User: The target is a DNA-binding CsgD family transcriptional regulator from Kineococcus.

Target sequence: MSSPDLGLHALAARVRSEGLVRAQVGDTRLVCLTEDAFERLTGRSSGDHVRENPSPAVHLTPREVQALRLVAGGLTAAETAAVLGVAVNTVSQHLVGARRKYGVSSTRAAVERARRDGAL

Starting minibinder: SMSAADMQKLIEKHKEEIRASKKVPESEKEARMKILEERLGNLYINRERLRKAHGNLSDEELEKKMISIAEKVANILNQ

The predicted pose of the binder on its target:
Amino acid sequence: MSSPDLGLHALAARVRSEGLVRAQVGDTRLVCLTEDAFERLTGRSSGDHVRENPSPAVHLTPREVQALRLVAGGLTAAETAAVLGVAVNTVSQHLVGARRKYGVSSTRAAVERARRDGAL
Amino acid sequence: SMSAADMQKLIEKHKEEIRASKKVPESEKEARMKILEERLGNLYINRERLRKAHGNLSDEELEKKMISIAEKVANILNQ
């Protein structure tokens, strides 16, 4: 859509009210969101956003909590595996699960989110 | 696994830290020492998984690593 005059104001209003708008231009599917929402989703913001709405509760499994707590306490994934009696790949899978549930790309960010939420 | 004597020394060290703490209420100290003792007493560190993860460690180096890990776990439990 090359015309900004017709759809952009309405699109912006919808994005503000709904948070995320899906659109299709020809065979191209688009997801439209504010720069603030993009920064929150990608983790690139400075972290200065105040949460106006509580996030949905994140439910970590007991194994995800165990893995995250040990890594937060300074153990490597390999040391964590030795303590838990599992393969290192299993610990890595638990950490991936925790990162996915928090919507973050690093284990450090997952630890920070979990501490903020009281899950650790 | 880590020797029972070394684990017992670690347990007693951290129990004494709880006893001496000015930040832990006196009414909570006994419960915290009991939890620490139970959790560290049941701590198992898989020696062969740890050796595989670190490759060329001698048995002596592996034992030092196991003690270091046990200390990190004790510190986590004391928070």
């Amino acid at each position: 859509m090359s015309s900004p005059d017709l759809g952009l104001h309405a699109l912006a209003a919808r994005v503000r009210s709904e948070g995320l708008v899906r659109a299709q231009v020809g065979d191209t599917r688009l997801v439209c969101l504010t720069e603030d929402a993009f920064e929150r989703l990608t983790g690139r913001s400075s972290g200065d956003h105040v949460r106006e709405n509580p996030s949905p509760a994140v439910h970590l499994t007991p194994r995800e909590v165990q893995a995250l707590r040990l890594v937060a306490g300074g153990l490597t994934a390999a040391e964590t595996a030795a303590v838990l009696g599992v393969a290192v790949n299993t610990v890595s899978q638990h950490l991936v699960g925790a990162r996915r549930k928090y919507g973050v790309s690093s284990t450090r960010a997952a630890v920070e989110r979990a501490r903020r939420d009281g899950a650790l | 696994s880590m020797s029972a004597a070394d684990m017992q020394k670690l347990i007693e060290k951290h129990k004494e830290e709880i006893r001496a703490s000015k930040k832990v209420p006196e009414s909570e100290k006994e419960a915290r020492m009991k939890i620490l003792e139970e959790r560290l007493g049941n701590l198992y560190i898989n020696r062969e998984r740890l050796r595989k993860a670190h490759g060329n460690l001698s048995d002596e180096e592996l034992e030092k690593k196991m003690i270091s890990i046990a200390e990190k776990v004790a510190n986590i439990l004391n928070q």

Expert: Every structure and binding change described here is a computational prediction, not an experimental observation.

User: The first step changes binder alanine 53 to valine. Ala53, on helix 2, only grazes target Ala78. Does predicted binding drop?

Expert: No, it holds steady. Val53 rests against target Ala78, but the added contact brings no clear benefit. The starting design remains the incumbent, the best so far.

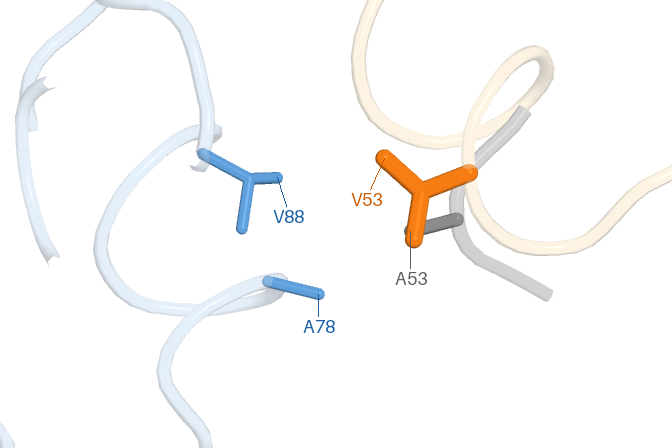
Alanine 53 to valine near target Ala78 and Val88, with the old side chain gray, the new one orange and target residues blue. Here and below, any dashes link polar atoms that lie close in one sampled model; the text counts only contacts that most of the models share.

User: Does changing that same alanine 53 to glutamine weaken or strengthen the predicted association?

Expert: It does neither. The longer Gln53 reaches target Val88, so this position seems to have room without rewarding either addition. Ala53 stays.

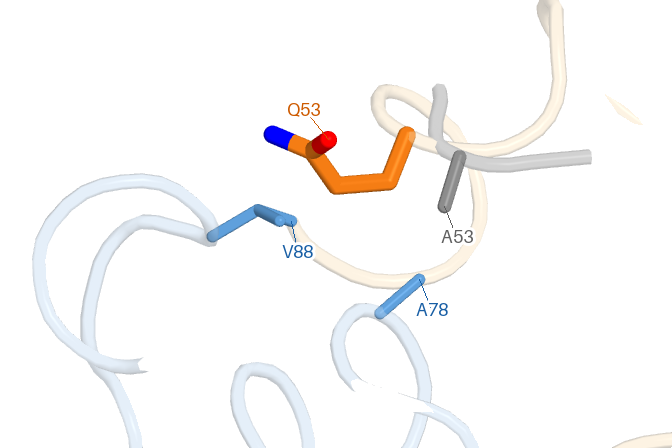
Alanine 53 to glutamine, with target Ala78 and Val88.

User: Next come leucine 43 to lysine, arginine 49 to valine and leucine 50 to valine, all on helix 2. Leu43 brushes target Val83, Arg49 lies against target Ala82 and Val86 and hydrogen-bonds to the latter's backbone, and Leu50 touches target Glu79 and Ala82. Is the set expected to enhance or reduce affinity?

Expert: It is expected to reduce it, and is discarded. No reliable bound arrangement emerges, so there are no new contacts to interpret, and no single mutation can be blamed.

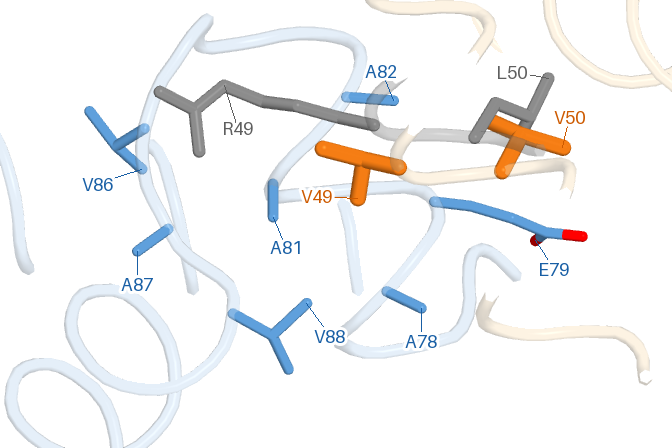
Arginine 49 to valine and leucine 50 to valine, with target Glu79, Ala82 and Val86.

User: On helix 3, Ile76 sits against target Arg69, Leu70 and Gly73. Judge isoleucine 76 to valine: does modelled binding drop?

Expert: No, it stays level. Val76, one carbon smaller, loses target Leu70 but keeps the other two, which apparently suffices. The incumbent is unchanged.

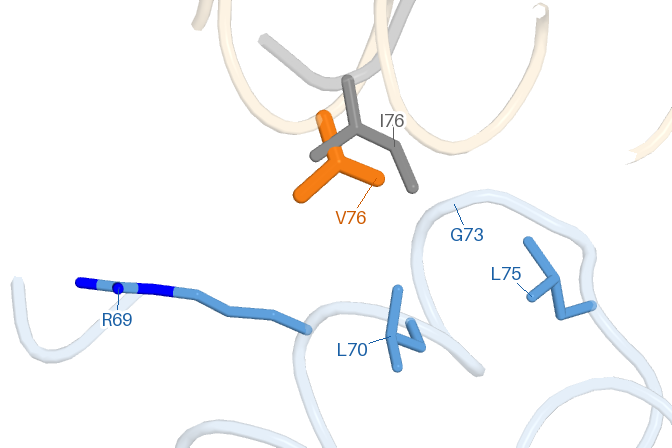
Isoleucine 76 to valine, with target Arg69, Leu70 and Gly73.

User: What about arginine 49 to alanine, at the residue contacting target Ala82 and Val86? Is the predicted association weaker or stronger?

Expert: Much stronger, and this becomes the incumbent. Ala49 makes no lasting target contact, so the contacts don't explain the gain. Perhaps confining a long, flexible, charged side chain beside nonpolar residues costs more than its hydrogen bond returns.

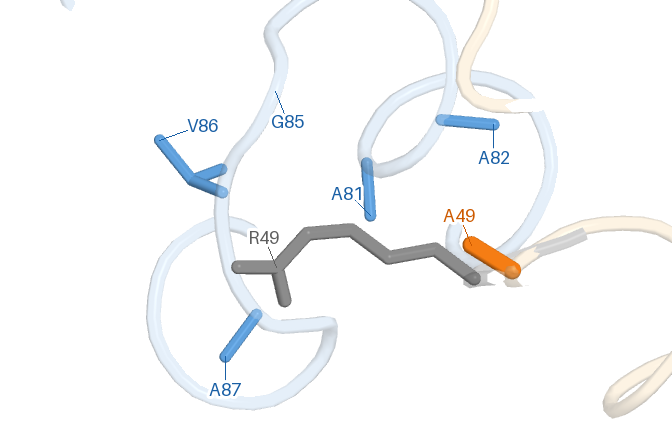
Arginine 49 to alanine, with target Ala82, Val86 and Ala87.

User: Now arginine 39 to leucine on helix 2, with lysine 65 to tyrosine and valine 73 to isoleucine on helix 3. Arg39 has no stable partner, Lys65 forms a salt bridge with target Glu79, and Val73 skims target Leu70. What is the expected effect on affinity?

Expert: It is expected to be enhancing, and all three are carried forward. Leu39 meets target Val83, Ile73 meets target Leu75 and Val83, and Tyr65 hydrogen-bonds to target Glu79. The binder shifts, bringing its Asn42 and Leu43 onto Val83, while its Lys72 loses a salt bridge to Glu79. Covering nonpolar Val83 plausibly helps, though the credit can't be divided.

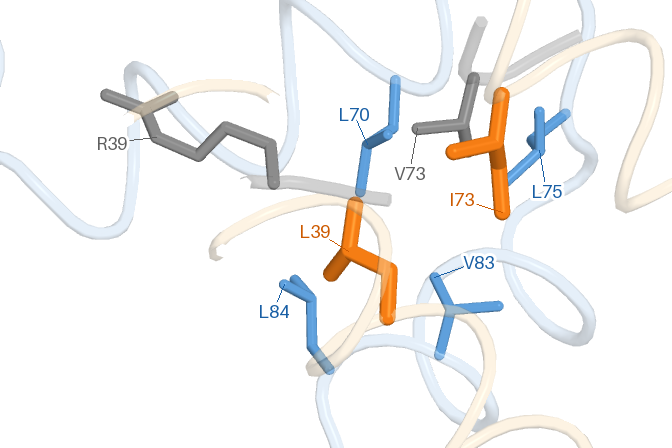
Valine 73 to isoleucine and arginine 39 to leucine, with target Leu70, Leu75, Val83 and Leu84.

User: Binder Leu50 still touches target Glu79 and Ala82. With leucine 50 to phenylalanine, does predicted binding drop?

Expert: Yes, it drops, so Leu50 stays. Phe50 keeps only Glu79, and binder Asn46 also stops packing against Ala82. The rigid ring may fit poorly against this target helix.

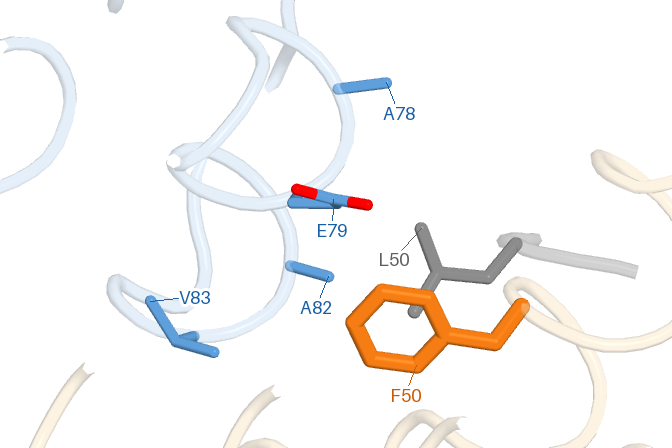
Leucine 50 to phenylalanine, with target Ala78, Glu79 and Ala82.

User: Binder Leu39 rests on target Val83. Does leucine 39 to alanine weaken or strengthen the computed association?

Expert: It weakens it, and is rejected. Ala39 hardly reaches Val83, and binder Leu43 loses its hold there too. A methyl group is probably too short to cover this hydrophobic surface.

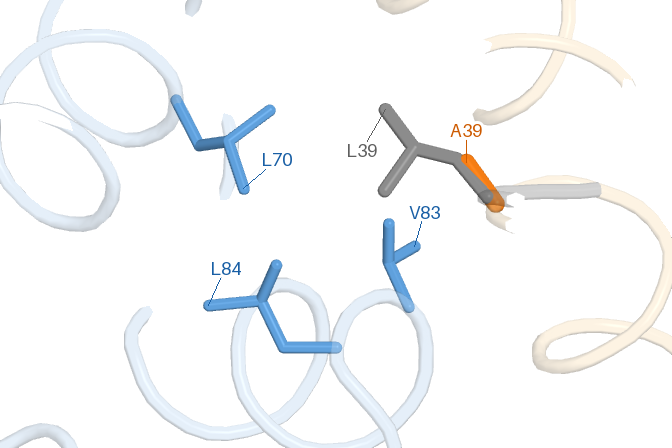
Leucine 39 to alanine, with target Leu70, Val83 and Leu84.

User: Take asparagine 46 to aspartate with tyrosine 65 to leucine. Asn46 touches target Ala82 and hydrogen-bonds to its backbone, while Tyr65 hydrogen-bonds to target Glu79. Is the pair expected to enhance or reduce affinity?

Expert: It is expected to reduce it sharply, so the incumbent stands. Asp46 stays on Ala82 but bonds only backbone to backbone, and Leu65 scarcely meets Glu79. The binder moves, pulling its Leu39 and Asn42 off target Val83. Aspartate lacks asparagine's side-chain hydrogen-bond donor and may sit badly near a backbone carbonyl, but either mutation could be responsible.

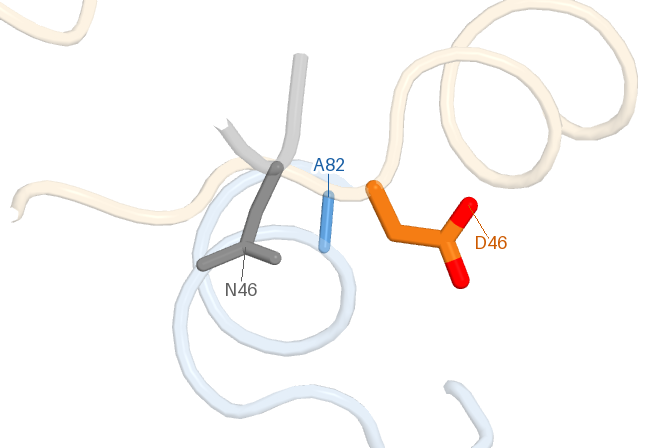
Asparagine 46 to aspartate beside target Ala82, with the old binder laid onto the new pose.

User: Return to Leu39, whose contact is target Val83. Judge leucine 39 to tyrosine: does predicted binding drop?

Expert: No, it climbs, giving a new incumbent. Tyr39 spans target Leu70, Val83 and Leu84, although binder Leu43 eases off Val83. The broad ring likely shields more of this hydrophobic patch, consistent with the progression from alanine through leucine to tyrosine.

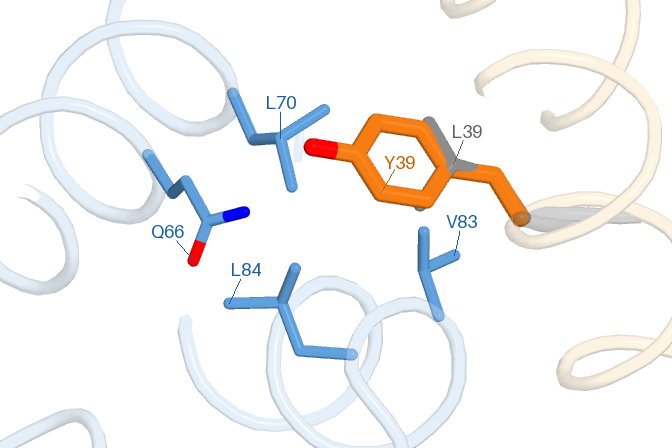
Leucine 39 to tyrosine, with target Gln66, Leu70, Val83 and Leu84.

User: Does leucine 50 to methionine, against target Glu79 and Ala82, weaken or strengthen the modelled association?

Expert: It does neither. Met50 keeps both contacts, presumably because its flexible nonpolar chain fits the same space. Leu50 is retained.

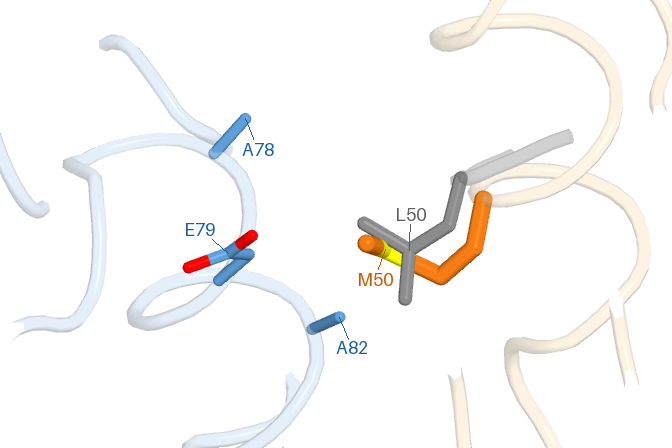
Leucine 50 to methionine, with target Ala78, Glu79 and Ala82.

User: Suppose leucine 50 to methionine comes with leucine 43 to glutamate. Leu43 only brushes target Ala82 and Val83. Is that expected to enhance or reduce affinity?

Expert: It is expected to be strongly reducing, with no dependable bound pose, and is dropped. Since Met50 alone is neutral, suspicion falls on Glu43. A charge may be costly beside this nonpolar surface, or may disturb the binder's own packing.

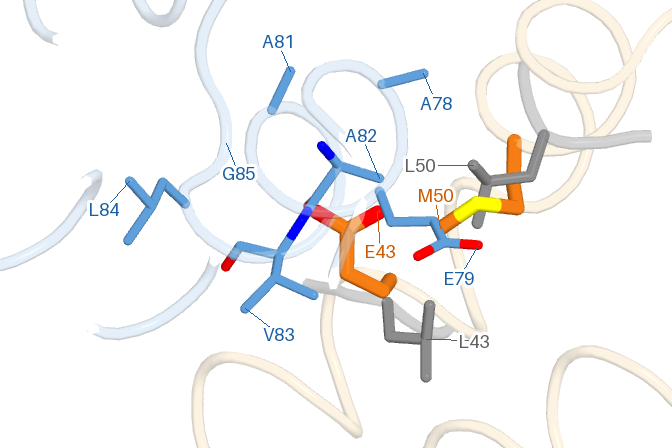
Leucine 50 to methionine and leucine 43 to glutamate, laid onto the earlier design's pose, with target Glu79, Ala82 and Val83.

User: Next are alanine 49 to serine and tyrosine 65 to lysine. Ala49 has no regular target contact, and Tyr65 hydrogen-bonds to target Glu79. Does predicted binding drop?

Expert: No, it rises, and both join the incumbent. Ser49 stays clear of the target, and the restored Lys65 only grazes Glu79. Binder His54 now hydrogen-bonds to Glu79 and binder Ile69 gains target Leu75, while binder Leu50 loses target Ala82. These indirect changes may account for the gain, but neither mutation is isolated.

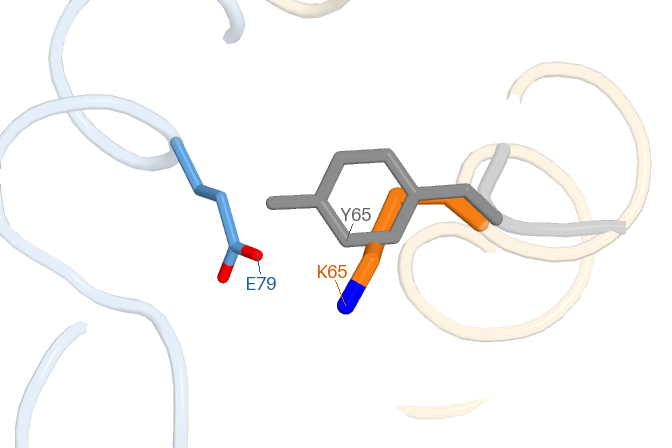
Tyrosine 65 to lysine, with target Glu79.

User: Binder Asn46 hydrogen-bonds to the backbone of target Ala82. Does asparagine 46 to methionine weaken or strengthen the predicted association?

Expert: Neither, so Asn46 stays. Met46 still lies against Ala82 without the hydrogen bond, and binder Lys65 regains its salt bridge to target Glu79. That hydrogen bond appears replaceable.

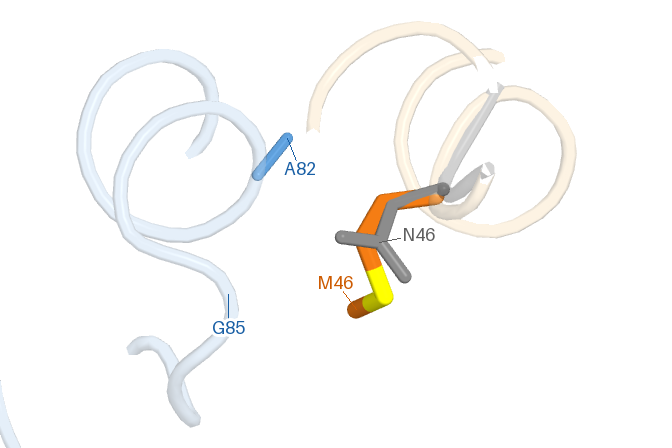
Asparagine 46 to methionine, with target Ala82 and Gly85.

User: Consider glutamate 38 to aspartate, alanine 53 to serine and isoleucine 69 to lysine. Glu38 and Ala53 just skim target Val83 and Ala78, respectively, while Ile69 on helix 3 sits against target Leu75 and Glu79. What is expected for affinity?

Expert: A large reduction is expected, and the incumbent stands. The variant has no trustworthy docked position. Putting a charge in place of Ile69's hydrophobic contact is a plausible cause, but the other mutations can't be excluded.

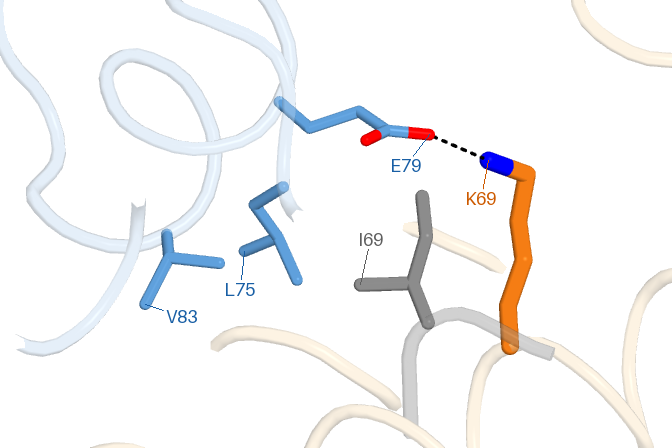
Isoleucine 69 to lysine, with target Leu75, Glu79 and Val83.

User: Binder Tyr39 covers target Leu70, Val83 and Leu84. Judge tyrosine 39 to arginine: does computed binding drop?

Expert: Yes, it drops steeply, so Tyr39 stays. Arg39 finds no steady partner, and the binder shifts, breaking the bonds from its Asn42 and Asn46 side chains to the target backbone. A regained salt bridge from binder Lys65 to target Glu79 doesn't compensate. The patch seems to need nonpolar bulk rather than length alone.

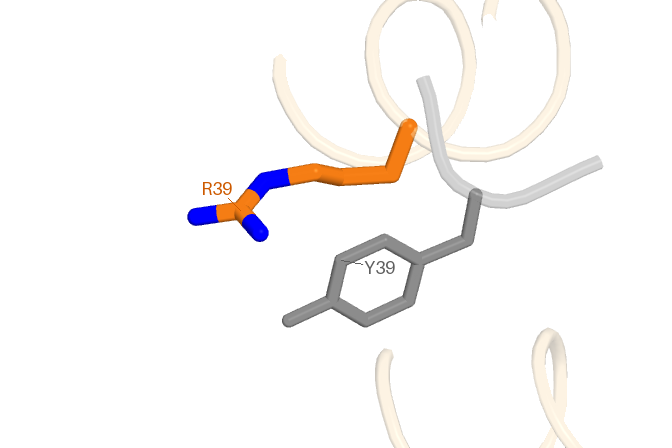
Tyrosine 39 to arginine, with the old binder laid onto the new pose and no target residue close enough to draw.

User: Binder Asn42 touches target Val83 and hydrogen-bonds to its backbone. Does asparagine 42 to phenylalanine weaken or strengthen the predicted association?

Expert: It does neither. Phe42 lies across target Val83 and Gly85, perhaps trading the hydrogen bond for packing of similar worth. Asn42 remains.

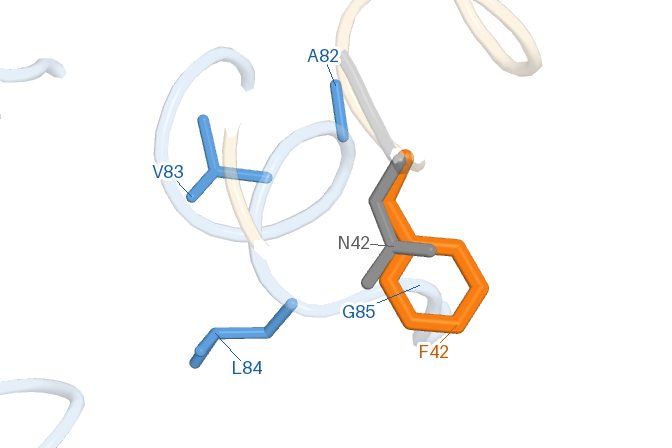
Asparagine 42 to phenylalanine, with target Val83, Leu84 and Gly85.

User: Binder Leu50 now rests only on target Glu79. Is leucine 50 to threonine expected to enhance or reduce affinity?

Expert: It is expected to do neither, and the incumbent is kept. Thr50 merely brushes target Ala82, suggesting that leucine's contact contributes little in this design.

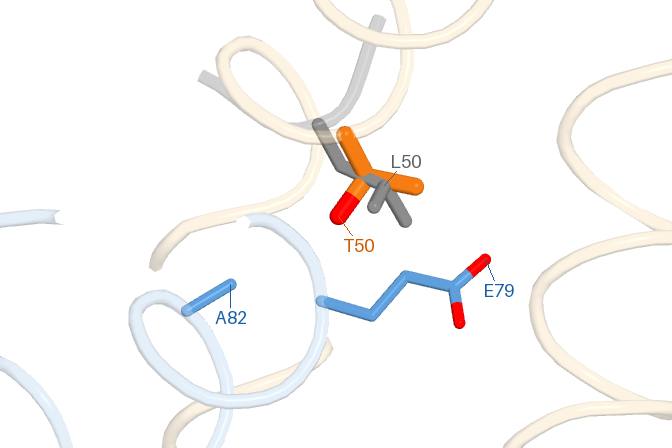
Leucine 50 to threonine, with target Glu79 and Ala82.

User: Now tyrosine 39 to arginine, asparagine 42 to aspartate and isoleucine 69 to alanine. Tyr39 covers target Leu70, Val83 and Leu84, Asn42 bonds to that valine's backbone, and Ile69 touches target Leu75 and Glu79. Does predicted binding drop?

Expert: Yes, it falls a long way, and the set is rejected. Arg39 touches only Val83, Asp42 loses the hydrogen bond, and Ala69 keeps only Glu79, which binder His54 releases. Arg39 alone already causes a large predicted loss, so the other two mutations' share is unclear.

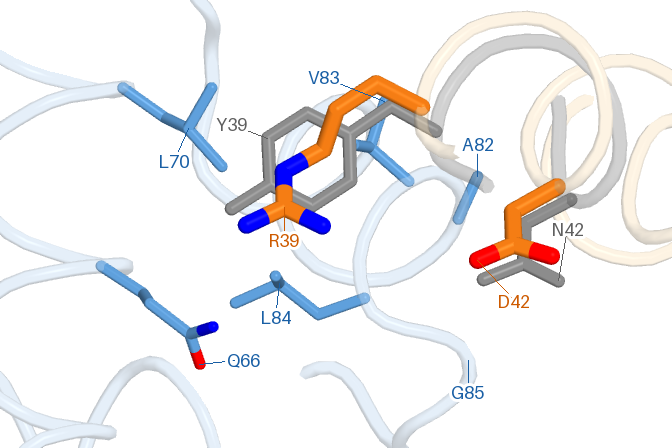
Tyrosine 39 to arginine and asparagine 42 to aspartate, with target Leu70, Ala82, Val83 and Leu84.

User: Which design is best overall?

Expert: The incumbent, which differs from the start by arginine 39 to tyrosine, arginine 49 to serine and valine 73 to isoleucine. It is predicted to bind far better, with a confidently modelled interface.

Final sequence: SMSAADMQKLIEKHKEEIRASKKVPESEKEARMKILEEYLGNLYINRESLRKAHGNLSDEELEKKMISIAEKIANILNQ

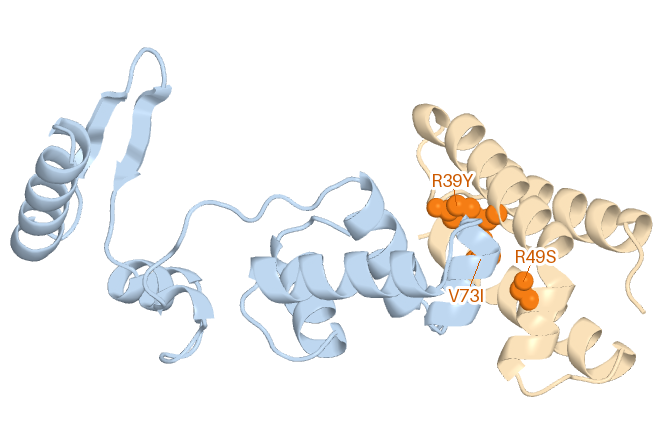
The final complex, with the target pale blue, the binder pale orange and side chains that differ from the start as orange spheres.

User: What does this target want from a binder?

Expert: The predictions favor covering its hydrophobic patch of Leu70, Val83 and Leu84 with a large side chain at binder position 39, where tyrosine is the best of those tried. On helix 3, aliphatic Ile69, Ile73 and Ile76 extend the coverage to target Leu75 and Gly73, with valine also acceptable at 76. Binder Lys72 bonds to the backbone of target Gly74, and binder His54 to target Glu79.

Binder positions 42 and 46 suit asparagines that bond to the target backbone, though phenylalanine at 42 or methionine at 46 does about as well. Position 49 favors a small residue, and 50 accepts leucine, methionine or threonine.

The predictions argue against arginine at 39 or 49, alanine at 39 and phenylalanine at 50. Charge at 43 also looks harmful, and aspartate at 42 or 46 and lysine at 69 are suspect, though all of these appear only alongside other mutations.